Side-chain replacements in a minibinder against StrG

The target was the streptomycin biosynthesis enzyme StrG from Pseudoalteromonas.

Target sequence: MKENNQANAVFKIVEYDTQEYDFATIIADKIFNTQDLALFHRAYLLKTPDHNPDELISYKQNITERKYLADQAKPSGLLDLYYRFVEFVIAPLFHNNINFPAEPVFRVQMAGSSSVSAWHRDTEVTGQHNDVTVWVPFVDTQLQNTIWCETQYGRGDYQPISVKYGQALLFDSGYLSHGSVTNTSETTRMSMDFRIVPRKQGVEQPDLGILQARPENYRMRLKLPSSN

Starting binder sequence: MDELKEYIKERLKILKFFLKWLIKDKPDDREKAKDLLEVYEEFYDDFDEDEETYEIFLDFLSYFSFHLMIGRLDDFDYEDENQ

Co-folded model of the target and the binder:
């Protein structure tokens, strides 16, 4: 049985205009000098002839590219675009009443690379309770190159969420368990994510319902995954 | 101000020993633990100064939290591994 309303209650997908917010173009042209971010792993391997083709691209190799992307975000204009995106796309969803970080977290997960991300709720890591995560892929994502979440709080039945370039995923990352799997697809994922804090100003919104829709027994959600 | 960072640093110290224990005693987790330890040793000195490094180490704690959730820490003797 498909539970569309319950899935929508724990996350929301928002559309935006990629001509106005051309994240992928800036990253491809000004940061990595590559044609297609989804095929970035091919350009990477051409530059890395010592890589053993029998081994996955390592976590450290992804981290190195992630740090380069983050280092180039300001000089390339990508960070300015992030500020415009938050101001004109995200903040209006919360009546312009949010706190948000000065920099998003960028991620690179090349096709054929290992992942060390485990299933988690962000509160287990940071102790923060009121964050909503905005996750923005710069390529189409599905199956193995996307984020996976449980379908409802505490179910442990992780499913991939398909998010296209031009869409942003909003979800309660503090309490909805999520993670990634090894990217066995033929497409690289590049993405950003950031945590917003809706401010309490006496305004009720559907997205605040996501934060407040947590079940009373969320501590009883422990369902051990059989494997990553 | 730095209370969250100090909390995270204390957990990272435990994680370092936990990763070494996984490498030593847990074949199924050995390669992931080696990958994490390699990144830990290369970048840990930047933790206080570089925000991207801080975020990378938050990702590390999700790995630690997962092993806690599945009961893996029941066999980990932190007192023996703690200098």
């Amino acid at each position: 049985m498909k539970e569309n309303n319950q899935a929508n209650a724990v996350f929301k997908i928002v559309e935006y205009d990629t001509q106005e917010y051309d994240f992928a173009t800036i990253i491809a042209d000004k940061i990595f000098n590559t044609q297609d971010l989804a095929l970035f792993h091919r350009a990477y391997l051409l530059k890395t002839p010592d890589h053993n083709p029998d081994e996955l691209i390592s976590y450290k190799q992804n981290i190195t590219e992630r740090k380069y992307l983050a280092d180039q975000a300001k000089p390339s204009g990508l960070l300015d675009l992030y500020y415009r995106f938050v101001e004109f796309v995200i903040a209006p969803l919360f009546h312009n009443n949010i706190n948000f970080p000065a920099e998003p977290v960028f991620r690179v997960q090349m096709a054929g690379s290992s992942s060390v991300s485990a299933w988690h709720r962000d509160t287990e890591v940071t102790g923060q309770h009121n964050d909503v995560t905005v996750w923005v892929p710069f390529v189409d994502t599905q199956l193995q190159n996307t984020i996976w979440c449980e379908t409802q709080y505490g179910r442990g039945d992780y499913q991939p969420i398909s998010v296209k370039y031009g869409q942003a995923l909003l979800f309660d990352s503090g309490y909805l368990s999520h993670g990634s799997v090894t990217n066995t697809s033929e497409t690289t994922r590049m993405s950003m994510d950031f945590r917003i804090v809706p401010r309490k100003q006496g305004v009720e919104q559907p997205d605040l319902g996501i934060l407040q829709a947590r079940p009373e027994n969320y501590r009883m959600r422990l369902k051990l995954p059989s494997s990553n | 101000m730095d209370e969250l960072k100090e909390y995270i640093k204390e957990r990272l110290k435990i994680l370092k020993f936990f990763l070494k224990w996984l490498i030593k005693d847990k074949p199924d987790d050995r390669e992931k633990a080696k990958d994490l330890l390699e990144v830990y040793e290369e970048f840990y000195d930047d933790f206080d100064e570089d925000e991207e490094t801080y975020e990378i180490f938050l990702d590390f704690l999700s790995y630690f939290s997962f092993h806690l959730m599945i009961g893996r820490l029941d066999d980990f003797d932190y007192e023996d591994e703690n200098q």

All structures and outcomes here came from computation, not from measurement.

1. The first mutant changed binder phenylalanine 60 to glutamate and serine 65 to aspartate, both in helix 3. Phe60 had rested against target Tyr59, and Ser65 had grazed target Glu124. The mutant was predicted to fall far short of the starting design, which remained the template. No reliable pose emerged. Acids beside an aromatic ring and another acid may have been costly, but neither was tested alone.

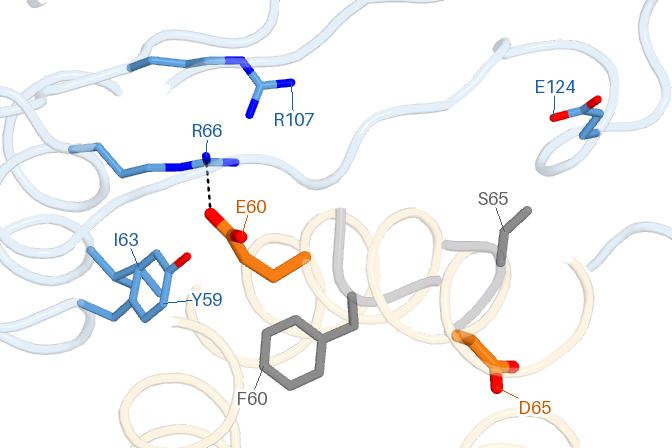
Phenylalanine 60 to glutamate and serine 65 to aspartate near target Tyr59, Arg66, Arg107 and Glu124, with old side chains gray, new ones orange and target residues blue. In every panel, a dashed line is a polar contact in that particular model; the text counts only contacts that most of the models share.

2. Binder glutamate 55 to glutamine removed a helix 3 charge lying against target Val105. Tighter binding was computed, and this mutant became the template. Gln55 kept that contact, while binder Leu58 lost target Val125. The contacts did not explain the gain, though a neutral amide may sit more comfortably against valine.

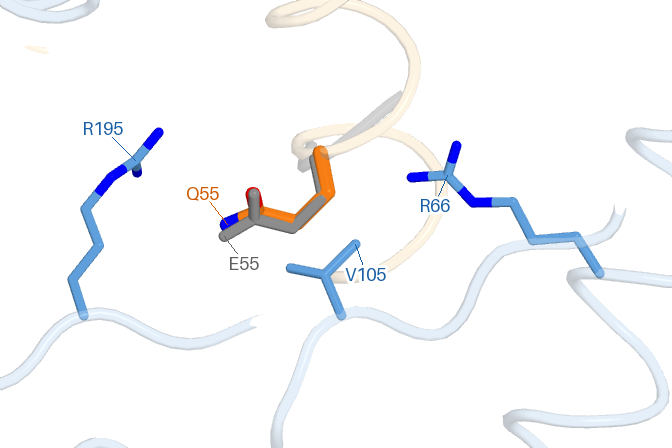
Glutamate 55 to glutamine, with target Arg66, Val105 and Arg195.

3. Binder arginine 11 to glutamate, in helix 1, accompanied phenylalanine 60 to tyrosine. Arg11 had hydrogen-bonded to the backbone of target Glu124 and Val125, and Phe60 had touched target Tyr59. The interaction was predicted to be disfavoured, so the template stood. Glu11 only brushed target Leu222, and Tyr60 held no lasting contact. Either change could have been responsible.

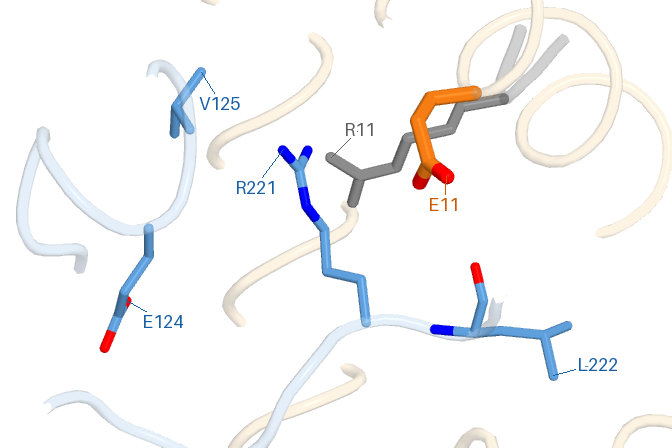
Arginine 11 to glutamate, with target Glu124, Val125, Arg221 and Leu222.

4. This mutant combined binder valine 39 to alanine, leucine 58 to valine and leucine 61 to methionine. Val39, in helix 2, had contacted target Tyr59 and Lys60. In helix 3, Leu58 had met target Thr126 and Leu61 had skimmed target Val125. The replacements likely made a looser binder and were dropped. Ala39 and binder Phe60 both lost target Tyr59, while Val58 and Met61 made only glancing contact. Shorter side chains probably thinned the packing.

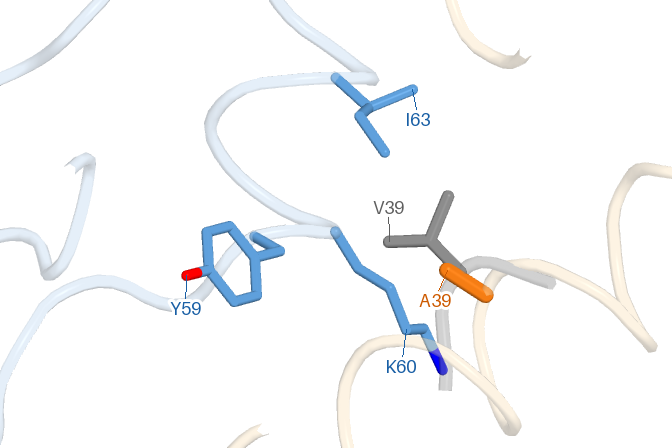
Valine 39 to alanine, with target Tyr59, Lys60 and Ile63.

5. Helix 2 received lysine 32 to threonine and glutamate 38 to tyrosine. Lys32 had leaned on target Val116, and Glu38 had formed a salt bridge with target Lys60. The mutant underperformed the template in prediction and was discarded. Thr32 scarcely reached Val116. Tyr38 still touched Lys60, but the salt bridges from binder positions 38 and 42 both vanished, perhaps a joint cost with the reduced packing.

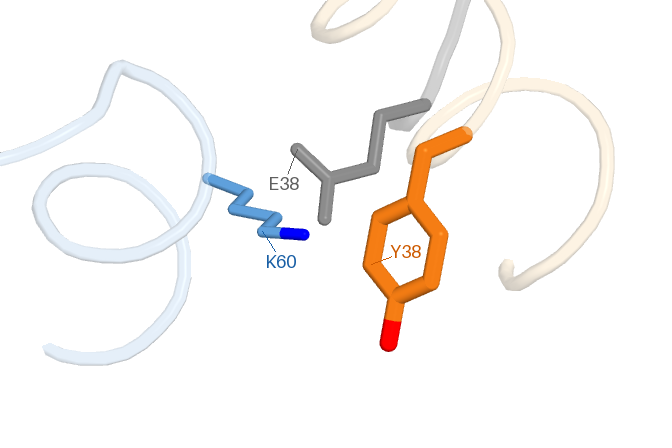
Glutamate 38 to tyrosine, with target Lys60.

6. Binder aspartate 75 to glutamate lengthened a loop residue with no stable target contact. This was expected to leave the complex essentially unchanged, and the template stayed. Glu75 also made no lasting contact, so the extra methylene presumably had nothing to engage.

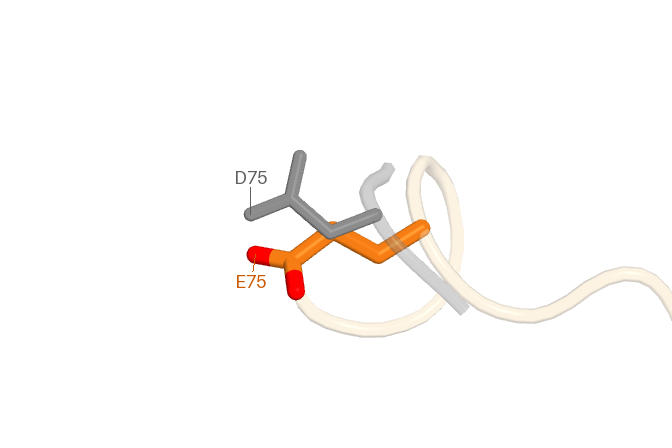
Aspartate 75 to glutamate, with no target residue near enough to draw.

7. Binder glutamate 42 to aspartate shortened a helix 2 acid that both packed and paired with target Lys60. The mutant was predicted to underperform the template and was set aside. Asp42 kept the salt bridge but lost the packing. Despite new contacts from binder Tyr7 and Leu68, glutamate's longer reach seemed to matter.

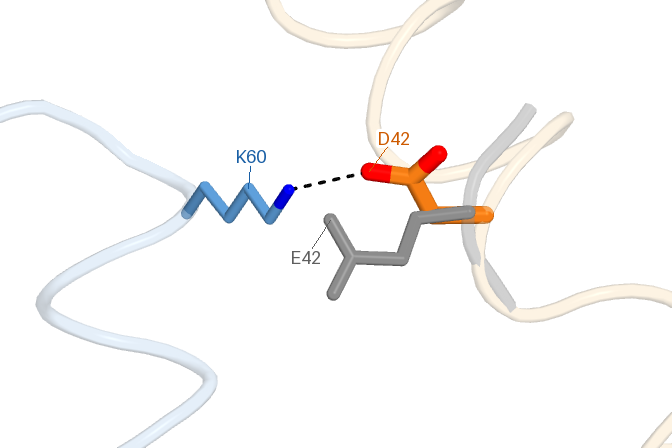
Glutamate 42 to aspartate, with target Lys60.

8. Binder arginine 11 to histidine altered the residue bonded to the backbone of target Glu124 and Val125. Computed binding was about the same, and Arg11 was retained. His11 instead met target Leu224 and hydrogen-bonded to the backbone of target Pro225, which binder Ile14 and Phe64 now also touched. The new contacts may have compensated for the old.

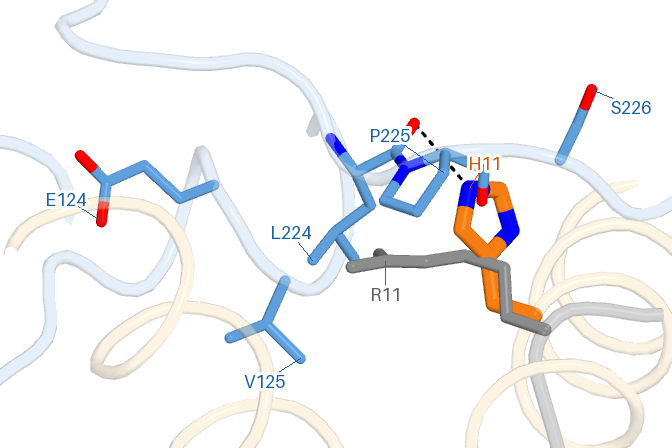
Arginine 11 to histidine, with target Glu124, Val125, Leu224 and Pro225.

9. Binder arginine 11 to glutamine joined aspartate 35 to tyrosine and isoleucine 56 to valine. Arg11 had made its backbone bonds, while Asp35, in helix 2, had touched target Tyr59 and hydrogen-bonded to target Ser114. Ile56, in helix 3, had nestled against target Ile63, Arg66 and Lys67. The interaction was predicted to be strongly disfavoured, and the template stood. Without a credible pose, crowding at 35 and lost packing at 56 remained only possibilities.

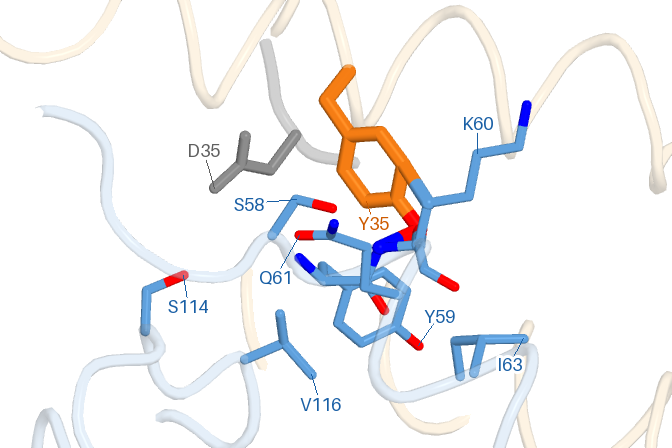
Aspartate 35 to tyrosine, with target Tyr59, Lys60, Ser114 and Val116.

10. Binder isoleucine 56 to tyrosine was tried alone, at the site against target Ile63, Arg66 and Lys67. It likely made a far looser binder and was rejected. No dependable pose was found. A large phenol probably could not fit where isoleucine had lain between a hydrophobic residue and the stems of two basic ones.

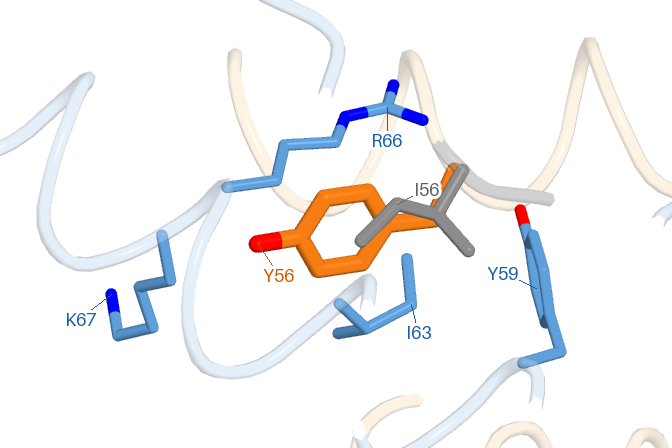
Isoleucine 56 to tyrosine, with target Tyr59, Ile63, Arg66 and Lys67.

11. Helix 3 received glutamate 52 to glutamine and phenylalanine 60 to alanine. Glu52 had paired with target Arg66 and touched target Lys67 and Ala70, while Phe60 had met target Tyr59. The mutant outperformed the template in prediction and replaced it. Gln52 kept Ala70 and hydrogen-bonded to the backbone of target Pro104 and Phe106, plausibly because an amide can donate as well as accept. Ala60 made no steady contact, so the ring was dispensable here, although credit could not be divided.

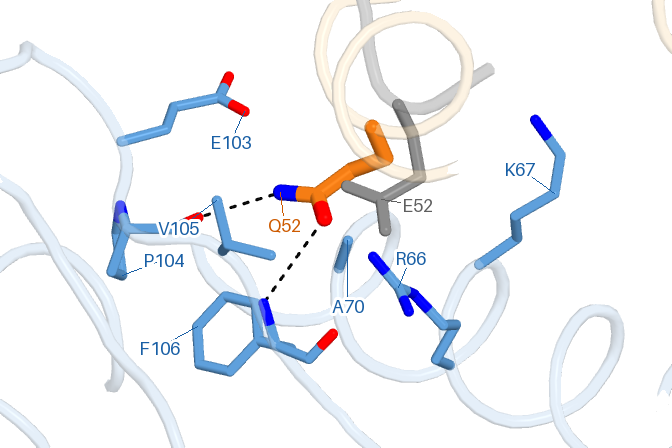
Glutamate 52 to glutamine, with target Arg66, Ala70, Pro104 and Phe106.

12. Binder glutamate 51 to phenylalanine and methionine 69 to lysine altered opposite ends of helix 3. Glu51 had grazed target Glu103, and Met69 had touched target Leu222. The pair was expected to strengthen the complex and was carried forward. Phe51 lay against target Glu103 and Val105, and Lys69 formed a salt bridge with target Glu124. Binder Gln52 also bonded to Glu103, and binder Asp46 paired with target Lys67. Better packing and charge matching probably both contributed.

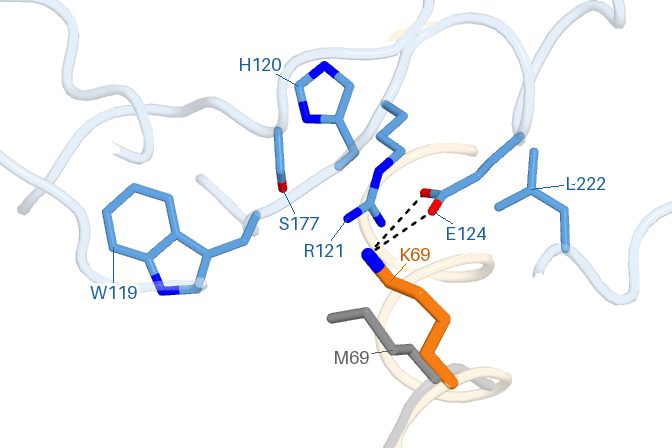
Methionine 69 to lysine, with target Arg121, Glu124 and Leu222.

13. Binder glutamate 38 to glycine came with phenylalanine 51 to tyrosine. Glu38 had paired with target Lys60, and Phe51 had covered target Glu103 and Val105. The mutant was predicted to match the template, which was kept. Tyr51 preserved both contacts, while Gly38 hardly reached Lys60. New backbone bonds from binder Lys32 and Asp35 may have offset the lost salt bridge.

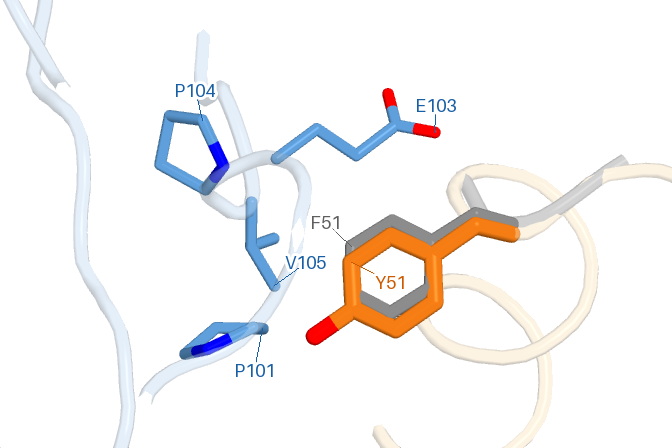
Phenylalanine 51 to tyrosine, with target Glu103, Pro104 and Val105.

14. This mutant carried binder aspartate 35 to serine and, in helix 3, serine 62 to alanine and leucine 68 to valine. Asp35 had contacted target Tyr59 and Ser114, Ser62 had touched target His120, and Leu68 had lacked a steady partner. Computed binding was tighter, making this the template. Ser35 kept Tyr59 but lost Ser114, Ala62 kept His120, and Val68 remained unengaged. No new contact explained the gain, though alanine may have stabilised the helix.

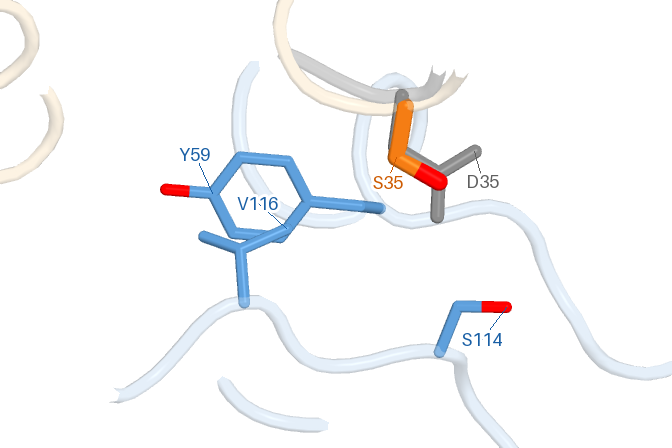
Aspartate 35 to serine, with target Tyr59, Ser114 and Val116.

15. Binder glutamate 38 to threonine accompanied tyrosine 63 to arginine, in helix 3. Glu38 had rested on target Lys60, and Tyr63 on target Ala118. The interaction was predicted to be heavily disfavoured, with no trustworthy pose, and the template stood. Since glycine had been tolerated at 38, a charge against Ala118 was the stronger suspect, but threonine could not be cleared.

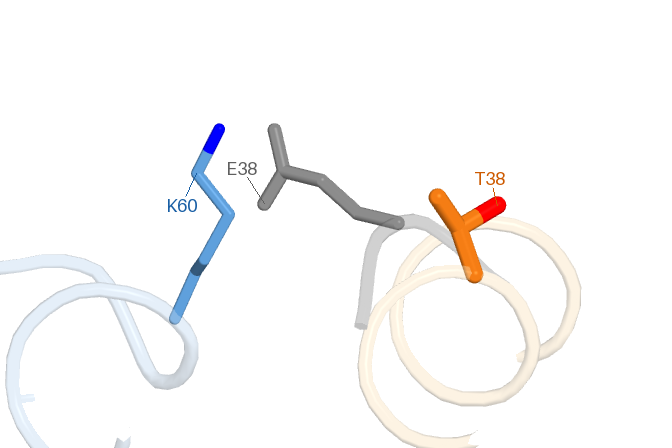
Glutamate 38 to threonine, overlaid on the earlier design's pose, with target Lys60.

16. Binder isoleucine 14 to glutamine joined phenylalanine 43 to tyrosine and phenylalanine 66 to tyrosine, one in each helix. Ile14 had no stable contact, Phe43 had touched target Lys60, Ile63 and Lys67, and Phe66 had met target Ala118. The mutant was likely neither tighter nor looser and was not adopted. Gln14 stayed unengaged, Tyr43 lost Lys60, and Tyr66 added target Trp119. Elsewhere, new backbone bonds may have balanced lost packing and the broken salt bridge from binder Asp46.

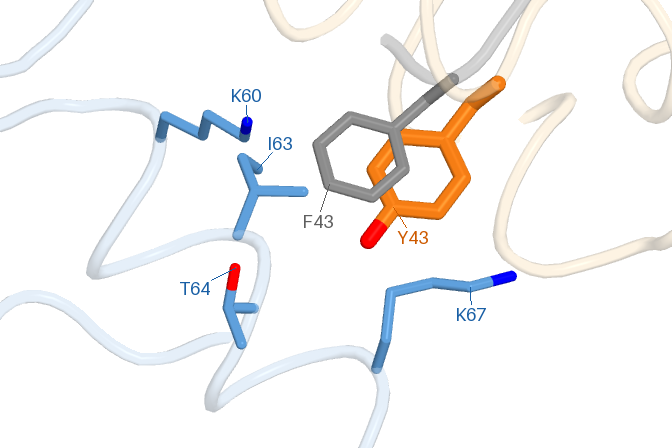
Phenylalanine 43 to tyrosine, with target Lys60, Ile63, Thr64 and Lys67.

17. Binder valine 68 to isoleucine enlarged a residue with no persistent target contact. The mutant performed like the template in prediction, so valine stayed. Ile68 found no steady partner either, which probably explained the indifference.

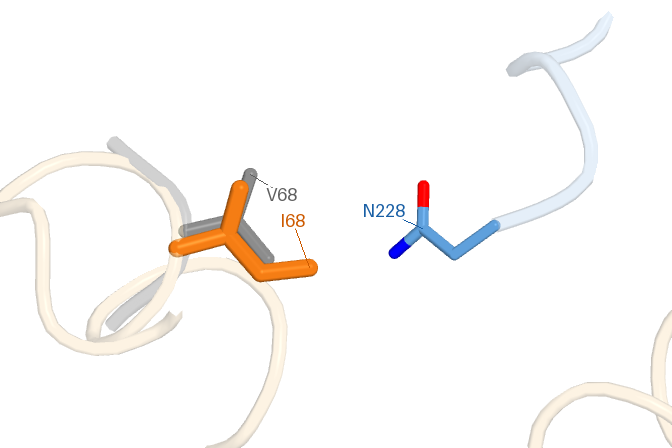
Valine 68 to isoleucine, with target Asn228.

The best design was mutant 14, predicted to bind far better than the start, with a confidently modelled interface. It carried the new residues Ser35, Phe51, Gln52, Gln55, Ala60, Ala62, Val68 and Lys69.

Final binder sequence: MDELKEYIKERLKILKFFLKWLIKDKPDDREKAKSLLEVYEEFYDDFDEDFQTYQIFLDALAYFSFHVKIGRLDDFDYEDENQ

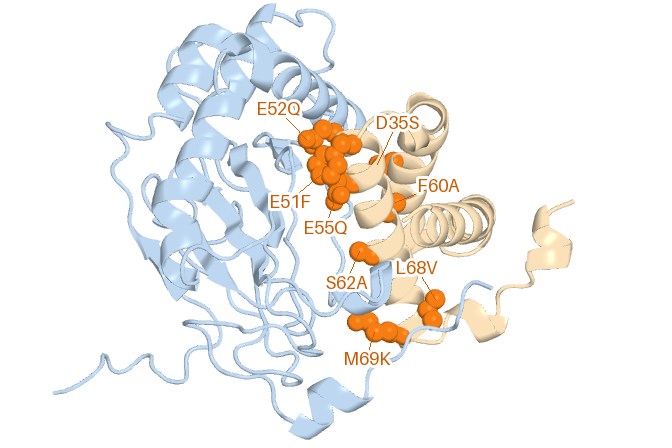
The final complex, with the target pale blue, the binder pale orange and side chains differing from the start as orange spheres.

The predictions favoured an interface carried by binder helices 2 and 3. Acids faced the target's basic residues: a full-length glutamate at 42 for Lys60, aspartates at 46 and 50 for Lys67, and aspartate at 59 for Arg66 and Arg107. Binder Ile56, Phe43 and Val39 supplied packing along the target helix from Tyr59 to Lys67, while binder Tyr63 and Phe66 covered target Ala118.

Near target Glu103 to Phe106, the preferred designs had an aromatic ring at binder position 51 and neutral amides at 52 and 55. They also had small residues at 35, 60 and 62, and lysine at 69 to pair with target Glu124, despite the nearby target Arg121. Of these, only Gln55 was tested alone. Conservative changes at 68 and 75 made little difference.

The clearest things to avoid were tyrosine at binder position 56 and aspartate at 42. Combined mutants also raised caution about acids at 11, 60 and 65, bulk at 35, arginine at 63, tyrosine or threonine at 38, and shorter side chains at 32, 39, 56 and 58.